Client: The target is an archaeal polymerase nucleotidyl transferase domain-containing protein: MSLDYFKEEWERRINMLKNARQYLKVIKRVCVNEISAECKVILFGSVARGNYRLDSDVDVLVIVPNIKDEWDRSKISVKLHKAINAWDPFEIHVITPEEYKNWYSKFIDIWEEIT

The starting antibody Fv, with heavy (HC) and light (LC) chains each numbered sequentially, is: VH: EVKLEESGGGLVQPGGSMKLSCAASGFGFDIWIMDWVRQSPEKGLEWVAEIIMGPYIYAIHYAESVKGRFTVSRDDSKSSVYLQMNSLRAEDTGIYYCSGDDFEYWGQGTLVTVSA VL: QVVLTQSPGIMSASPGEKVTITCSASSSLYFMYWFQQKPGTSPKLWIYSTSNLASGVPARFRGSGSGTSYSLTISRMEAEDAATYYCQQSSSGPPTFGGGTKLEIK

Consultant: All structures and binding changes here are computed by a model, not measured.

Client: In the first round, is HC Ile31Asp + HC Ile57Tyr harmful or helpful?

Consultant: Very harmful, by prediction. HC Ile31 only grazes target Lys82, while HC Ile57 rests against target Ser74, Val78 and Trp87. Tyrosine may be too bulky there, but the mutant has no reliable pose and neither mutation is isolated. The starting design stays the parent.

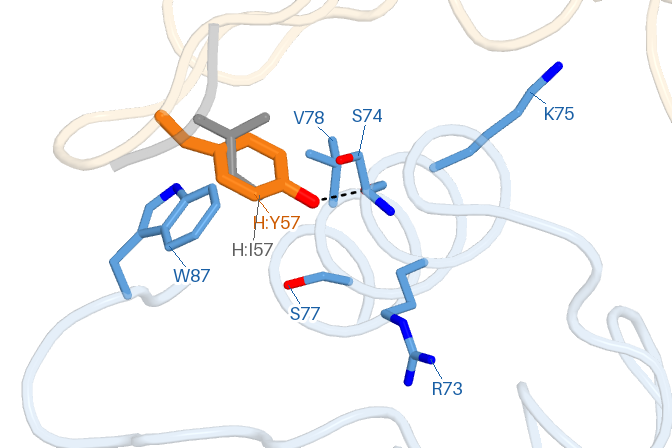
HC Ile57Tyr near target Ser74, Val78 and Trp87, with the old side chain gray, the new one orange and target residues blue. Throughout, dashed lines are the polar contacts of just the one model drawn; the description keeps to bonds found in a majority of the models.

Client: Is HC Phe29Ser likely to harm binding?

Consultant: Yes, likely harmful, so the parent stands. This CDR-H1 phenylalanine has no steady contact with the target, and the mutant cannot be placed confidently, so contacts don't explain the loss.

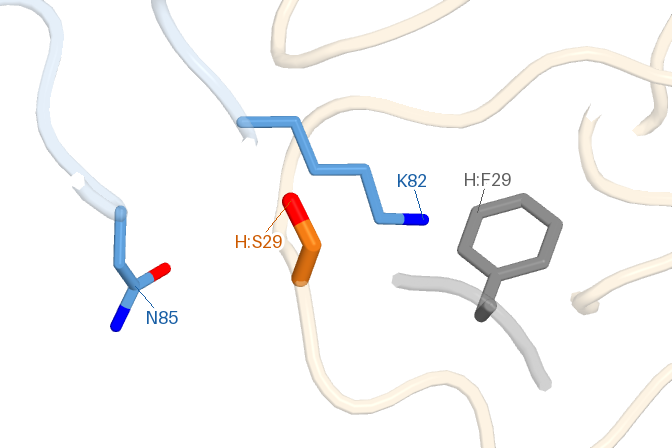
HC Phe29Ser, laid onto the parent's pose, with target Lys82 and Asn85.

Client: Does HC Asp102Asn + LC Ser92Ile undermine what the parent does well?

Consultant: Yes, severely in the model, and it is dropped. HC Asp102 in CDR-H3 forms salt bridges with target Lys75 and Lys79, and LC Ser92 hydrogen-bonds to target Lys68. Asparagine lacks the charge and isoleucine the hydroxyl. Either loss could matter, though no dependable pose emerges.

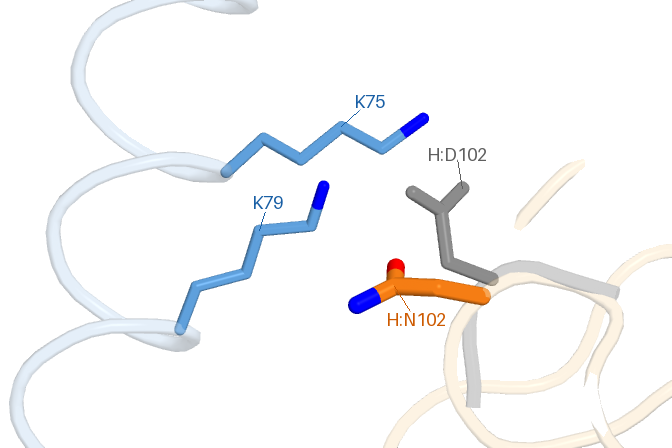
HC Asp102Asn, laid onto the parent's pose, with target Lys75 and Lys79.

Client: If the binder carried LC Ser49Leu, would binding get stronger?

Consultant: No, it is predicted to weaken greatly. This CDR-L2 serine hydrogen-bonds to the backbone of target Asn33. Leucine's side chain cannot, and may crowd the site, although the mutant's placement is uncertain. The parent stays.

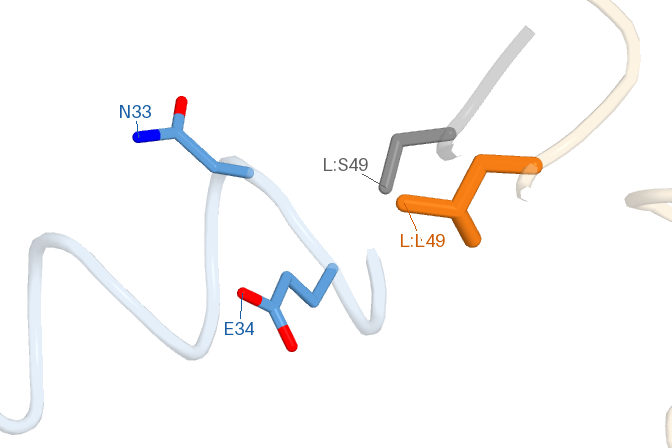
LC Ser49Leu beside target Asn33 and Glu34.

Client: Is HC Pro55Gly harmful or helpful?

Consultant: Very harmful, apparently, so proline stays. It lies against target Trp87, whereas the glycine version has no convincing pose. Glycine removes a nonpolar ring and may also loosen CDR-H2.

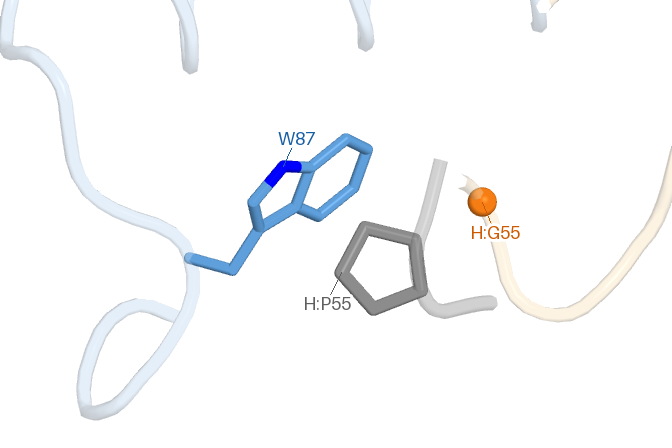
HC Pro55Gly, laid onto the parent's pose, with target Trp87.

Client: Is HC Met53Asn + HC Gly54Ala likely to be harmful?

Consultant: No, likely beneficial, and this becomes the parent. HC position 53 has no steady contact either way, but HC Ala54 packs against target Trp87, which glycine only brushed. LC Tyr48 and Ser49 gain contact with target Glu34, while HC Ile52 eases off target Lys75 and Val78, and HC Ile57 off Val78. The added methyl plausibly helps, but the mutations come together, so neither can take the credit.

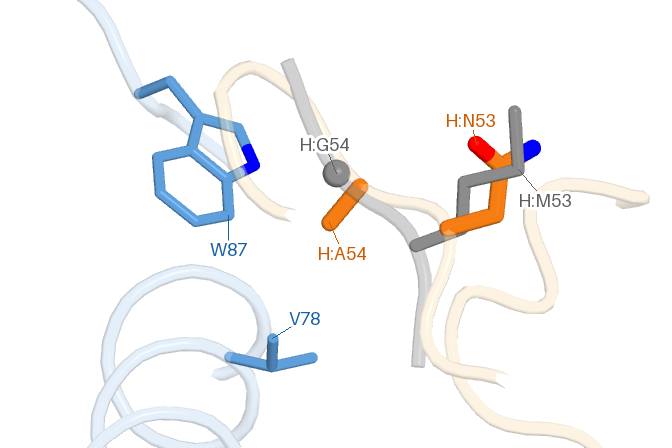
HC Met53Asn + HC Gly54Ala with target Val78 and Trp87.

Client: Does HC Ile52Val + LC Ser49His undermine the new parent?

Consultant: Yes, the predicted loss is large, so neither is kept. HC Ile52 skims target Trp71, Ser74, Lys75 and Val78, and LC Ser49 now sits against target Glu34. Valine may be too short or histidine too large; without a trustworthy pose, that remains open.

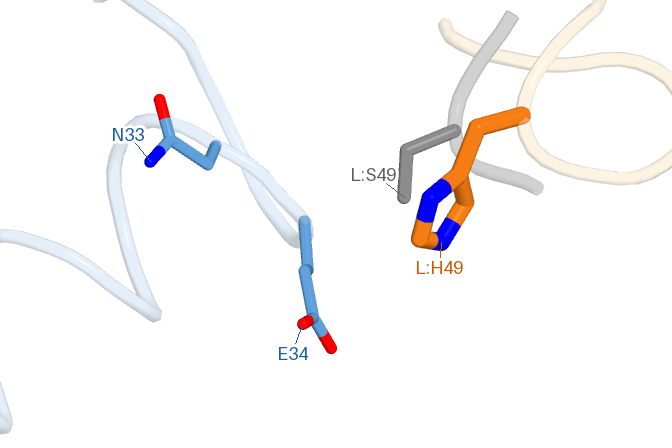
LC Ser49His beside target Asn33 and Glu34.

Client: Would LC Gly93Ser make binding stronger?

Consultant: Yes, it is predicted to, and it carries forward. The CDR-L3 glycine hardly reaches target Lys68. Serine makes backbone hydrogen bonds to target Lys68 and Asp72, adds a side-chain bond to Asp72, and leans on target Trp71. A small hydroxyl seems well suited to that carboxylate. LC Ser49 also regains its bond to target Asn33, as the packing on target Glu34 goes.

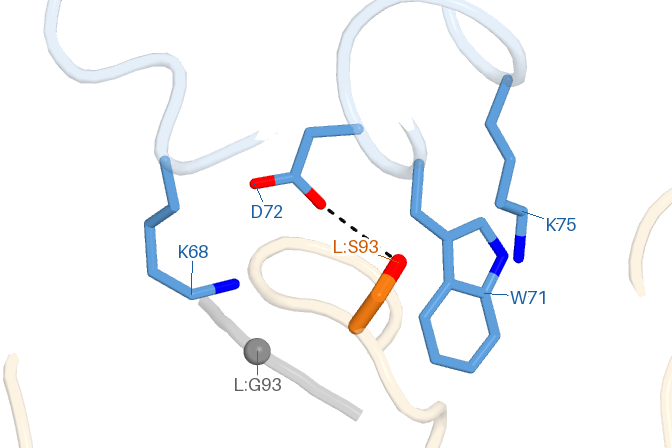
LC Gly93Ser among target Lys68, Trp71, Asp72 and Lys75.

Client: Is LC Pro94Leu harmful or helpful?

Consultant: Harmful, apparently, and it is left out. Proline nestles against target Trp71, which leucine scarcely meets. HC His61 gains a hydrogen bond to that tryptophan, but LC Ser93 loses both bonds to target Asp72, and LC Ser49 its bond to target Asn33. Proline's rigidity probably holds the loop in position.

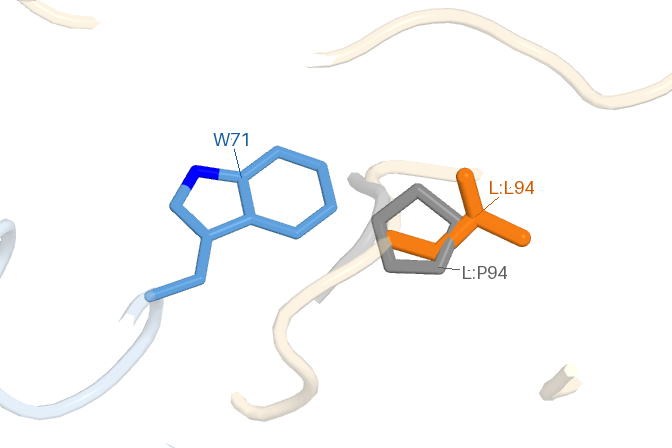
LC Pro94Leu beside target Trp71.

Client: On the current parent, is HC Phe29Ser likely to be harmful?

Consultant: No, likely beneficial this time, and it joins the parent. Neither residue touches the target steadily, and LC Tyr30 loses a hydrogen bond to target Asn66, so contacts offer no explanation. The same mutation hurt the starting design, so its effect seems to depend on the surrounding sequence.

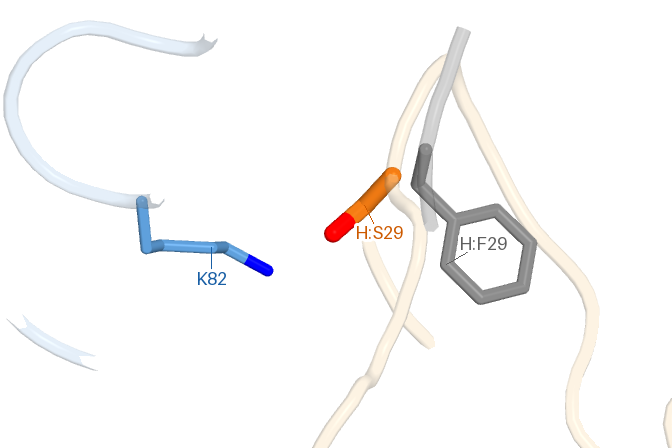
HC Phe29Ser with target Lys82.

Client: Does HC Pro55Ile undermine this parent?

Consultant: Yes, in the model, so proline remains. Isoleucine still meets target Trp87. HC His61 and LC Ser92 gain hydrogen bonds to target Trp71 and Lys68 respectively, while HC Ile33 loses its packing on target Lys75. Since glycine also fares badly, proline's backbone constraint may matter beyond its nonpolar contact.

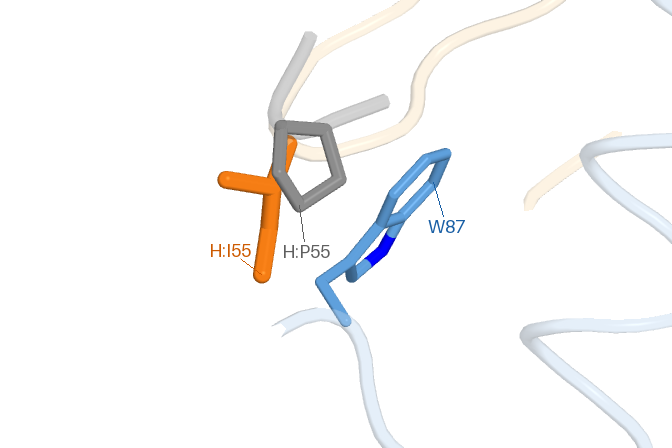
HC Pro55Ile beside target Trp87.

Client: If the binder carried LC Ser49Tyr, would binding strengthen?

Consultant: No, it is expected to weaken, so serine is retained. Tyrosine packs against and hydrogen-bonds to target Glu34, but gives up the bond to target Asn33's backbone. The site appears to prefer a small residue.

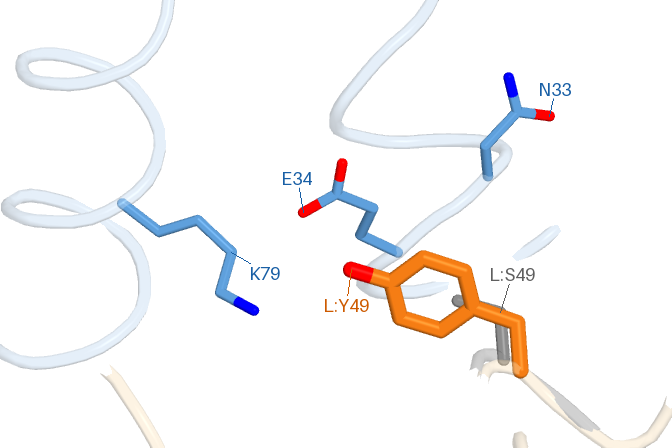
LC Ser49Tyr with target Asn33, Glu34 and Lys79.

Client: Is LC Tyr30Leu + LC Ser49Glu harmful or helpful?

Consultant: Harmful by prediction, leaving the parent unchanged. LC Leu30 in CDR-L1 keeps contact with target Ile35 and Ser36 but loses tyrosine's packing and hydrogen bond at target Pro65. LC Glu49 trades the bond to target Asn33 for a probably repulsive place beside target Glu34. LC Ser93 also loses its bond to target Lys68. Either mutation could be responsible.

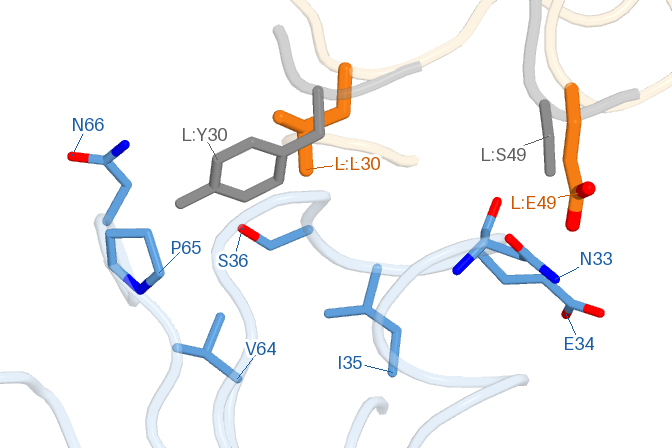
LC Tyr30Leu + LC Ser49Glu with target Asn33, Glu34, Ile35, Ser36 and Pro65.

Client: Is HC Trp32Tyr + LC Tyr30Ser likely to harm binding?

Consultant: No, likely beneficial, and both are adopted. HC Tyr32 keeps tryptophan's packing on target Val78, Lys82 and Trp87, loses target His81, and adds a hydrogen bond to Trp87. LC Ser30 exchanges tyrosine's packing and its bond to target Pro65 for a bond to target Ile35's backbone. HC Ile57 slips off target Ser74. The new polar contacts may outweigh the lost packing, though their shares are unknown.

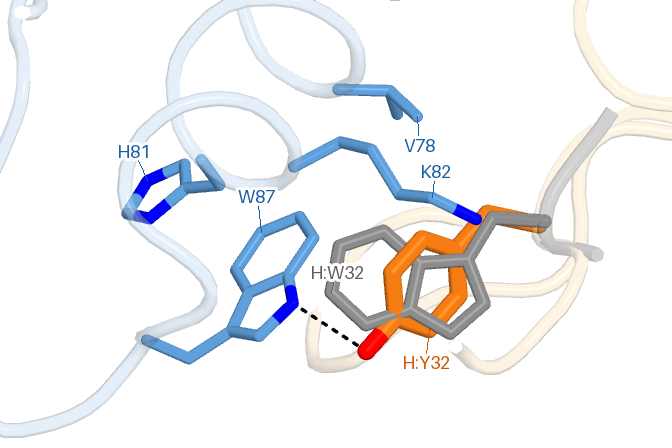
HC Trp32Tyr with target Val78, His81, Lys82 and Trp87.

Client: Does LC Ser30Gly + LC Ser93Gly undermine that parent?

Consultant: Yes, it is predicted to, and both serines stay. LC Gly30 loses the bond to target Ile35. LC Gly93 loses those to target Lys68 and Asp72 and only grazes target Trp71. LC Ser49 lets go of target Asn33 and, with LC Tyr48, settles on target Glu34. Lost hydroxyls and looser loops are plausible causes.

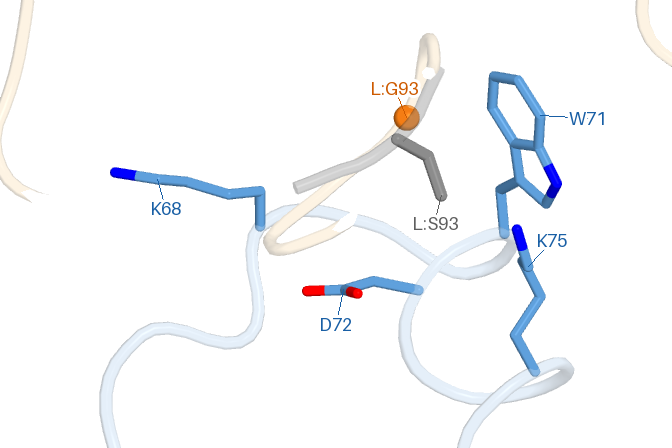
LC Ser93Gly among target Lys68, Trp71, Asp72 and Lys75.

Client: Which design comes out best?

Consultant: The one with HC Phe29Ser + HC Trp32Tyr + HC Met53Asn + HC Gly54Ala + LC Tyr30Ser + LC Gly93Ser. It has a confidently modelled interface and is predicted to bind far better than the start: VH: EVKLEESGGGLVQPGGSMKLSCAASGFGSDIYIMDWVRQSPEKGLEWVAEIINAPYIYAIHYAESVKGRFTVSRDDSKSSVYLQMNSLRAEDTGIYYCSGDDFEYWGQGTLVTVSA VL: QVVLTQSPGIMSASPGEKVTITCSASSSLSFMYWFQQKPGTSPKLWIYSTSNLASGVPARFRGSGSGTSYSLTISRMEAEDAATYYCQQSSSSPPTFGGGTKLEIK

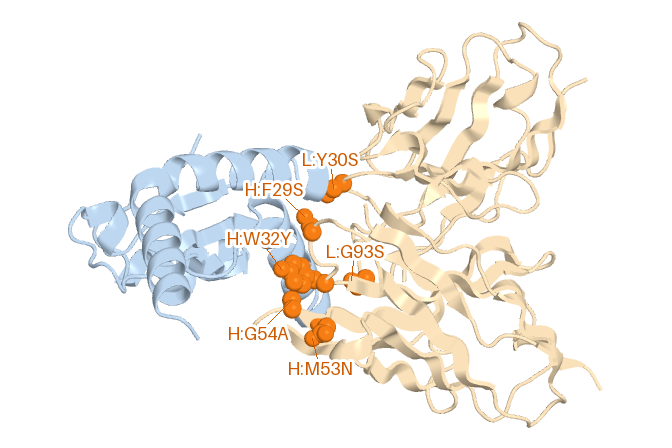
The final complex, with the target pale blue, the binder pale orange and side chains that differ from the start as orange spheres.

Client: So what does this target want from a binder?

Consultant: The predictions favor covering its two interface tryptophans. Target Trp71 takes the rings of HC Trp47, HC His61 and LC Pro94, while target Trp87 takes aromatic HC Tyr32 and nonpolar HC Ala54, Pro55 and Ile57. Acids meet its lysines: HC Glu50 and Asp102 pair with target Lys75, and HC Asp101 with target Lys82, though none is tested alone. Serines suit LC positions 30, 49 and 93, bonding to the backbone of target Ile35 and Asn33 and to target Asp72.

They disfavor replacing HC Pro55 or LC Pro94, putting bulky or acidic residues at LC position 49, and stripping LC Ser30 and Ser93 together to glycine. Away from direct contact, as at HC position 29, a rejected mutation can merit another try once the parent has changed.